The starting design is an antibody Fv that sits across a lysine- and arginine-rich face of its target, the ribonuclease P protein component from Lentisphaerota.

Target sequence: MDKSCSKIGKELLQYGDASKKINCFFRLKSEFDFVKNNSVKHVSKSMIILFADSEKEHLKIGIICGRKFCNKAVVRNRVRRIIKESFRLLWNNIKPAKLLIIPRRGAECLKTQDIQRELISTLKRMNLWKEEQTL

Starting design: VH: EVQLQQSGPELVKPGASVKMSCKASGYDFTYDYFHWVKQKPGQGLEWIGYIDEYDGETKYNEKFKGKATLTSDKSSSTAYMELSSLASEDSAVYYCARDEIEISMYYWGQGTLVTVSA VL: NIMMTQSPSSLAVSAGEKVTMSCKSSQSLFEDDTFIDYLAWYQQKPGQSPKLLIYWASTRQSGVPDRFTGSGSGTDFTLTISSVQAEDLAVYYCHQYLDGPTFGGGTKLEIK

In silico complex, binder last:
Amino acid sequence: MDKSCSKIGKELLQYGDASKKINCFFRLKSEFDFVKNNSVKHVSKSMIILFADSEKEHLKIGIICGRKFCNKAVVRNRVRRIIKESFRLLWNNIKPAKLLIIPRRGAECLKTQDIQRELISTLKRMNLWKEEQTL
Amino acid sequence: EVQLQQSGPELVKPGASVKMSCKASGYDFTYDYFHWVKQKPGQGLEWIGYIDEYDGETKYNEKFKGKATLTSDKSSSTAYMELSSLASEDSAVYYCARDEIEISMYYWGQGTLVTVSA
Amino acid sequence: NIMMTQSPSSLAVSAGEKVTMSCKSSQSLFEDDTFIDYLAWYQQKPGQSPKLLIYWASTRQSGVPDRFTGSGSGTDFTLTISSVQAEDLAVYYCHQYLDGPTFGGGTKLEIK
Repeated sequence: MDKSCSKIGKELLQYGDASKKINCFFRLKSEFDFVKNNSVKHVSKSMIILFADSEKEHLKIGIICGRKFCNKAVVRNRVRRIIKESFRLLWNNIKPAKLLIIPRRGAECLKTQDIQRELISTLKRMNLWKEEQTL
Repeated sequence: EVQLQQSGPELVKPGASVKMSCKASGYDFTYDYFHWVKQKPGQGLEWIGYIDEYDGETKYNEKFKGKATLTSDKSSSTAYMELSSLASEDSAVYYCARDEIEISMYYWGQGTLVTVSA
Repeated sequence: NIMMTQSPSSLAVSAGEKVTMSCKSSQSLFEDDTFIDYLAWYQQKPGQSPKLLIYWASTRQSGVPDRFTGSGSGTDFTLTISSVQAEDLAVYYCHQYLDGPTFGGGTKLEIK
């Protein structure tokens, strides 16, 4: 996979030109720094979500999951994976935004569907949920 | 809002032990760490250790291994620190603090003054 | 242990002046996977508990006046107070929380 969105790349085509790939994840420190310093914090049971408005027409996310969460890389990678998968499944239901996701202790015990359920509830409270989607 | 309430001041003799508490209250609890920090009068802050309320895992500053013992009661959201074999250098204010993972120590208790006097 | 060195140990300024204080770590506090510098600044007023001002080197905690600015990355960090107020009388501590949390020795700020 040349990008973490290769499976999501199928879903990204729903938001853009079929001949182009849209990068759905933050890659640059400056992108992370912008959200860290210009966001509103929303807290849920298993994650902290930092939200900043986006001028772009699509959602872009970053995941902050470092050694402070867990020293074991296999655990961190699993948590990143279930968060990414949850966003992939919900992509078409989420309004354009810049989000940083910070898993909280206990997230390592969850499955994708648990995170997905929590995301839906939280995004609705953030007024970022699109109730109906056209593919 | 989270509040940390620490137990009251202690006046103890050299060689004794003391156990102090730190109770978290306010909103639905997160699975965060309780940290303990020592401050001698007129001096800086010195990290003692943490306890993970979720599974009871502890980590200590090597300087305090054998001196401090950290425990917690998850049902009451209370952390405890016991200091053993007290000496004059243990006279200090002891703070508890609670962090959110990745962010830092947001919430501090008011401190517990321990005075070791012959 | 990651050693934290603060300078100056104390300084005195008039109200309204700009203050800058330095914090240096013995090793980088930056984590590539997160893009975070695990550096915080605390304010401790006389007789009070420490109060978080800045985390992630430059992110201001909610309720902290915008005259407080954190900057730097890696091993060199700075706290700046753009226009010092009388209530800013305190000791300021930097704190690393990357590994085995440690505090700097503090910078005492006095208002002339």

Numbering runs sequentially along each chain. Binder residues are labelled heavy or light, and all others belong to the target. Every structure and outcome described here is computed rather than measured.

Heavy Tyr31, Tyr33, Asp52, Tyr54 and Asp55 surround target Arg105, while heavy Glu100 in CDR-H3 pairs with Lys41. Light Phe30 and Phe35 rest on the helix bearing Lys29, light Thr34 and Ile36 cover Ile64, and light Trp56 lies against Lys36, Leu50 and Ile102. Light Glu31, Tyr38 and Tyr97 hold the target loop at Arg67 and Lys68. This design is the first baseline.

## Design 1

Heavy Y33E with light W56Y/L98T ranks worse than the baseline and is set aside. Heavy Glu33 turns a hydrogen bond to Arg105 into a salt bridge, but the smaller ring of light Tyr56 no longer reaches Leu50. Light Thr98 gives up a marginal contact with Lys68, and neighbouring light Tyr97 loses its backbone hydrogen bond to that lysine. These losses may outweigh the new charge pair, although no single mutation can be blamed.

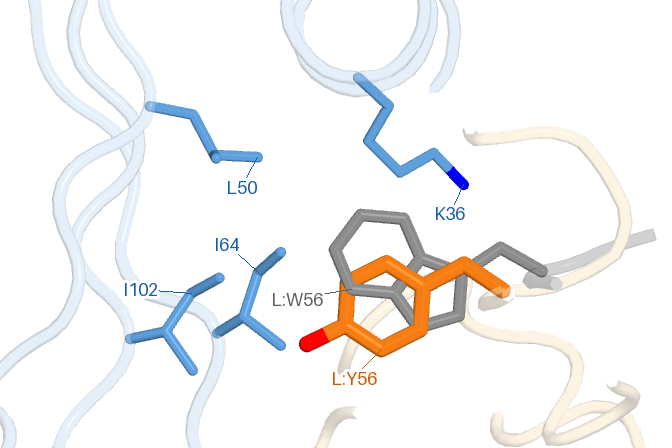
Light W56Y beside target Lys36, Leu50, Ile64 and Ile102, with the old side chain gray, the new one orange and target residues blue. These views use one predicted model apiece and draw its polar contacts as dashes; the text goes by what most predictions agree on, which may be fewer bonds.

## Design 2

Heavy T30Y/M105L scores about level with the baseline, which stays in place. Where threonine only grazed Arg104, heavy Tyr30 in CDR-H1 lies against both Arg104 and Val43. Heavy position 105 makes no lasting target contact as either methionine or leucine. The added packing brings no evident benefit.

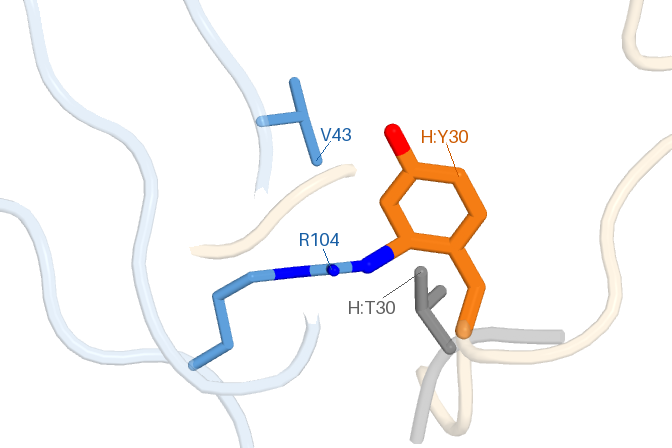
Heavy T30Y with target Val43 and Arg104.

## Design 3

Heavy T30Y/Y33E/M105L is predicted to strengthen binding and becomes the baseline. Heavy Tyr30 again meets Arg104, and heavy Glu33 forms a salt bridge with Arg105. Only Y33E separates this design from the previous one, so the gain in this background traces to the glutamate. A carboxylate plausibly suits the positively charged arginine better than a neutral hydroxyl does, which also points to the light mutations as the trouble in Design 1.

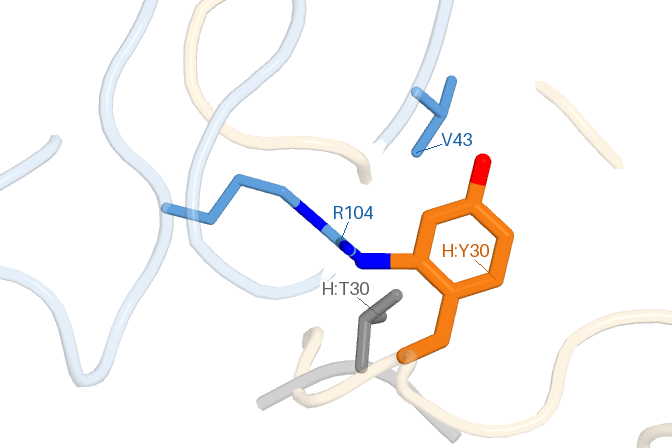
Heavy T30Y in this design, beside target Val43 and Arg104.

## Design 4

Combining heavy F29L/I101V with light D33E leaves the rank essentially unchanged, and none is kept. The longer light Glu33 forms salt bridges with Arg76 and Arg80, which aspartate scarcely reached. Meanwhile the smaller heavy Leu29 leaves Lys45, and heavy Val101 loses Arg104 while retaining Phe69 and Arg105. Gains and losses may cancel.

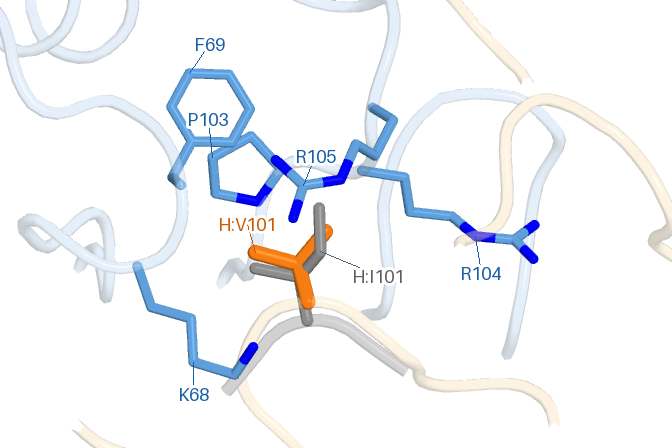
Heavy I101V among target Lys68, Phe69, Arg104 and Arg105.

## Design 5

Heavy I101V with light T34V also ranks alongside the baseline and is not retained. Replacing a hydroxyl with a methyl extends the packing of light position 34 from Ile64 to Cys65 and Gly66. Heavy Val101 again falls short of Arg104, and heavy Phe29 slips off Lys45.

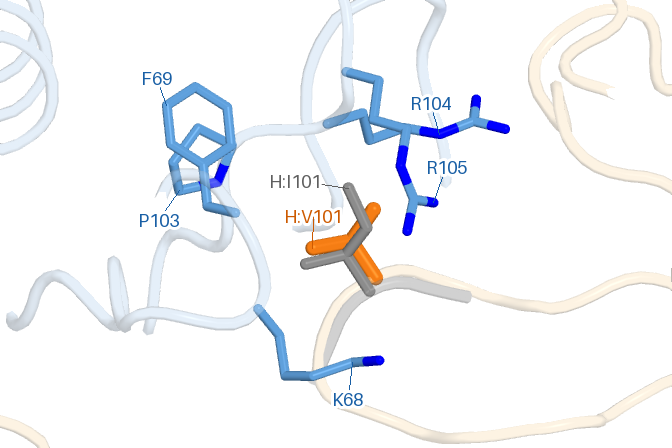
Heavy I101V with target Phe69, Pro103, Arg104 and Arg105.

## Design 6

Heavy I103G/Y106H scores above the baseline, and both CDR-H3 mutations are carried forward. Direct contacts explain little: heavy Gly103 removes a side chain that only brushed Lys41 and Ile48, and heavy His106 gains just a faint contact with Lys41. Elsewhere, light Glu31 acquires a salt bridge to Arg67 and light Trp56 reaches Ile64. A less bulky loop may let the Fv settle more closely.

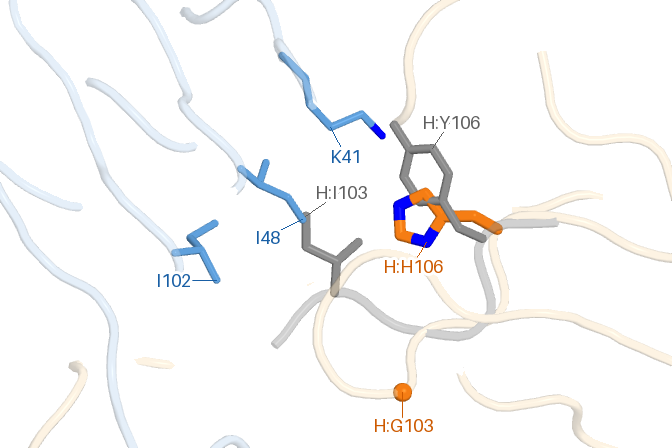
Heavy I103G/Y106H near target Lys41, Ile48 and Ile102.

## Design 7

Light F30V/Y38V ranks far worse and is discarded. The two CDR-L1 rings lay against Lys29 and Lys68 respectively, and neither valine keeps hold of the target. The salt bridge from light Glu31 to Arg67 and the backbone hydrogen bond from light Phe35 to Lys36 also disappear. Aromatic faces pack well along lysine side chains, and valine is probably too short to substitute.

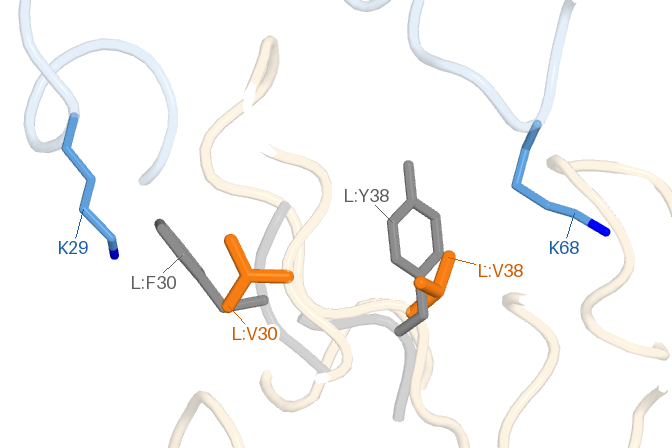
Light F30V/Y38V with target Lys29 and Lys68.

## Design 8

Heavy E100D with light E31S/I36W is predicted to weaken binding greatly, so the baseline stands. Heavy Asp100 preserves the salt bridge to Lys41, but light Ser31 loses both the charge pair with Arg67 and the hydrogen bond to its backbone. Light Trp36 spreads beyond Ile64 onto Phe32, Lys36 and Leu100 and hydrogen-bonds to target Asp33. Light Phe30 and Phe35, however, lose Lys29 and Phe32 respectively, suggesting that the large indole displaces its neighbours.

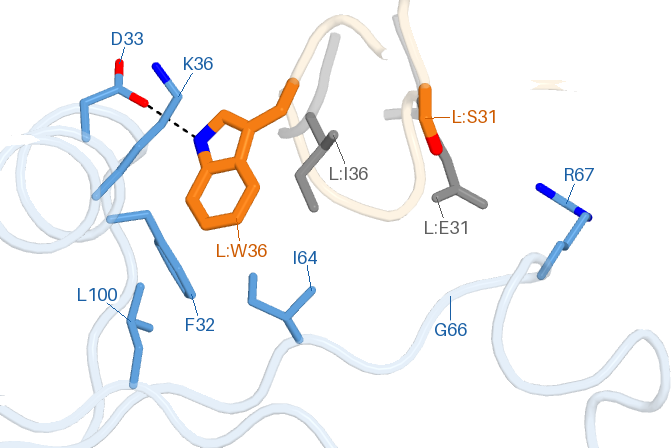
Light E31S/I36W among target Phe32, Asp33, Lys36, Ile64, Arg67 and Leu100.

## Design 9

With heavy D32N/Y54E, predicted binding hardly changes, and the baseline remains. Neutral heavy Asn32 drops the aspartate's salt bridge to Arg104, and heavy Glu54 gives up the tyrosine's packing against Arg105 and Gly106 without finding a partner. The contacts do not explain why these losses are tolerated.

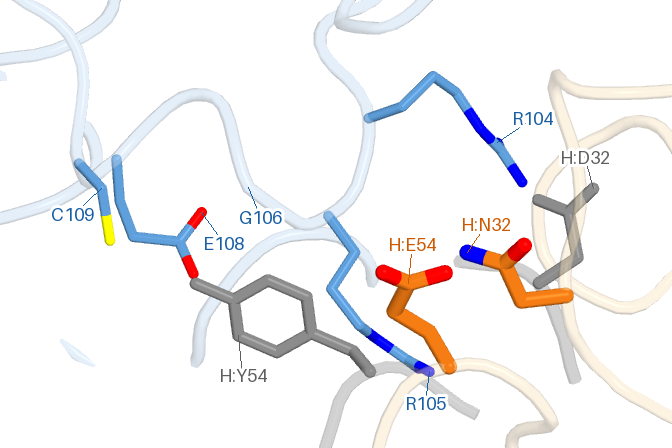
Heavy D32N/Y54E near target Arg104, Arg105 and Gly106.

## Design 10

Heavy Y54F with light W56F scores about the same as the baseline and is not adopted. Heavy Phe54 still covers Arg105 and Gly106, so the hydroxyl appears dispensable. Light Phe56 keeps Ile102 but loses Lys36, Leu50 and Ile64. Since a smaller ring is tolerated here, size alone at light position 56 is unlikely to explain Design 1.

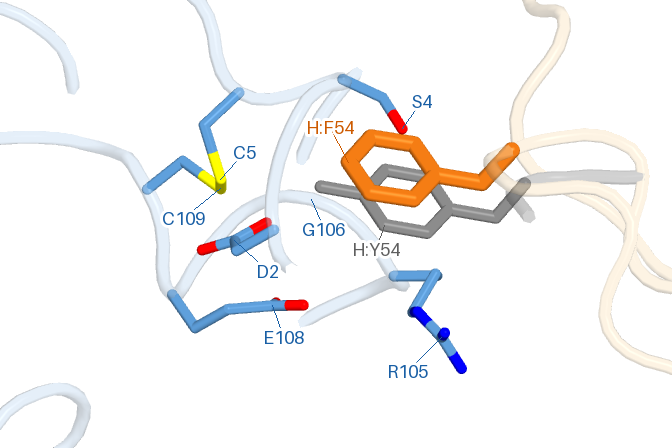
Heavy Y54F beside target Arg105, Gly106, Glu108 and Cys109.

## Design 11

Light F35Y/T59L scores below the baseline and is dropped. Light Tyr35 stays on Lys29 and Phe32 and bonds to the backbone of Arg27, but its own backbone no longer bonds to Lys36. In CDR-L2, light Leu59 lacks the threonine hydroxyl and forfeits hydrogen bonds to Asn37 and the Lys36 backbone. Looser polar anchoring on this helix is a likely cause.

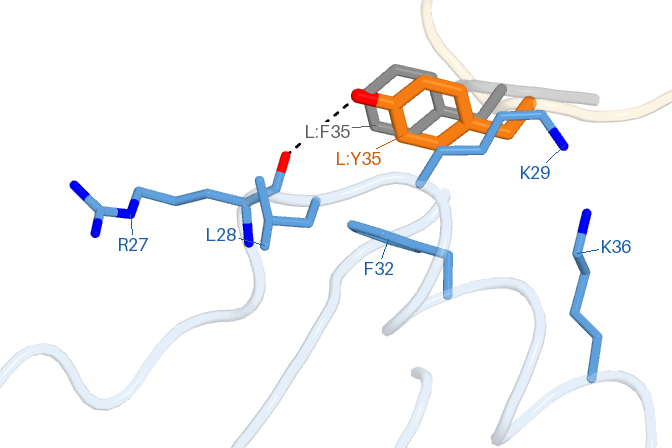
Light F35Y with target Arg27, Lys29, Phe32 and Lys36.

## Design 12

Heavy Y27S/D55N with light F35L is predicted to weaken binding and is not kept. Heavy position 27 has no stable contact before or after. Heavy Asn55 lacks the charge that paired with Arg105, while light Leu35 retains Lys29 but loses Phe32 and the backbone bond to Lys36. Either the missing charge or the missing ring could account for the decline.

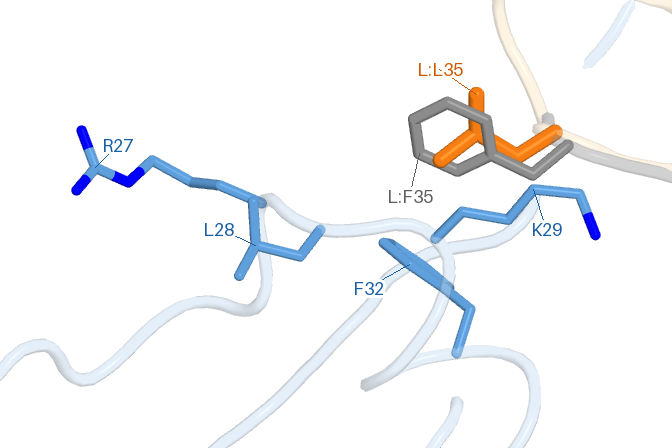
Light F35L beside target Arg27, Leu28, Lys29 and Phe32.

## Design 13

Light D33S/T59N ranks worse, leaving the baseline intact. Light position 33 is marginal with either residue, although serine removes a negative charge near Arg67 and Arg76. Light Asn59, despite being polar, does not reproduce the threonine's hydrogen bonds to Lys36 and Asn37. Together with Design 11, this suggests that threonine's geometry matters, though neither design isolates it.

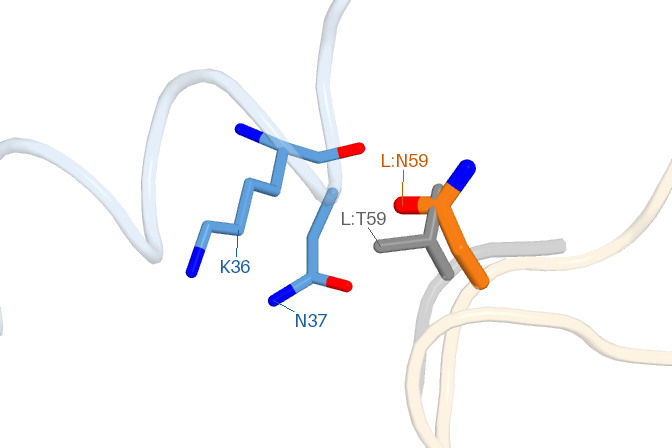
Light T59N with target Lys36 and Asn37.

## Design 14

Heavy S104V with light T34V ranks better and becomes the baseline. Light Val34 again adds Cys65 and Gly66 to its contact with Ile64, and light Glu31 now lies against Arg67. Heavy position 104 has no persistent target contact as serine or valine. Because light T34V brought no net gain in Design 5, the improvement may depend on keeping heavy Ile101 or on indirect effects of the altered CDR-H3.

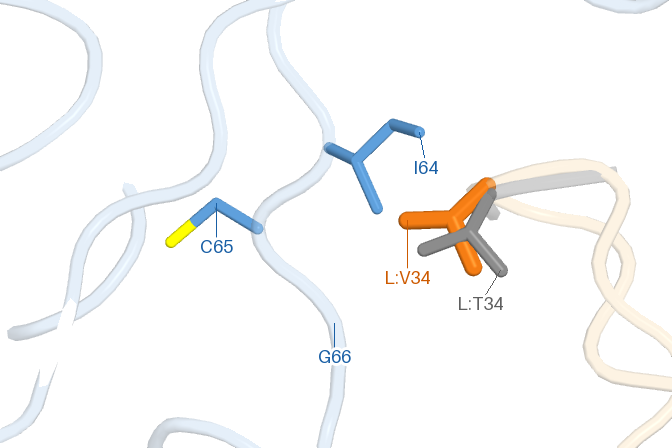
Light T34V against target Ile64, Cys65 and Gly66.

## The resulting interface

Design 14 is the best overall. It carries heavy T30Y/Y33E/I103G/S104V/M105L/Y106H and light T34V, ranks far better than the start, and has a confidently predicted interface.

Final design: VH: EVQLQQSGPELVKPGASVKMSCKASGYDFYYDEFHWVKQKPGQGLEWIGYIDEYDGETKYNEKFKGKATLTSDKSSSTAYMELSSLASEDSAVYYCARDEIEGVLHYWGQGTLVTVSA VL: NIMMTQSPSSLAVSAGEKVTMSCKSSQSLFEDDVFIDYLAWYQQKPGQSPKLLIYWASTRQSGVPDRFTGSGSGTDFTLTISSVQAEDLAVYYCHQYLDGPTFGGGTKLEIK

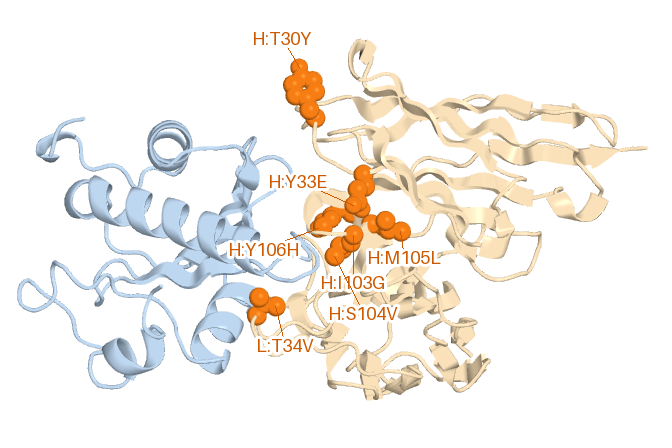
The whole final complex, with the target pale blue, the binder pale orange and side chains that differ from the start as orange spheres.

The predictions favor acidic heavy-chain residues facing the target's basic side chains. In the final model, heavy Asp52, Asp55 and Glu57 pair with Arg105, heavy Asp32 with Arg104, and heavy Glu100 with Lys41. Heavy Glu33 helps when introduced, although its salt bridge is not among the final contacts. Heavy Gly103 and His106 are favored as a pair.

On the light chain, they favor aromatic rings at positions 30, 35 and 38 against Lys29, Phe32 and Lys68, a ring at 56 over Ile102, and compact hydrophobic residues at 34 and 36 on Ile64. Light Glu31 and Thr59 supply polar anchors at Arg67 and Asn37. As far as combined mutations can show, the changes to avoid are trimming the CDR-L1 aromatics, crowding light position 36, replacing those anchors and neutralizing heavy Asp55.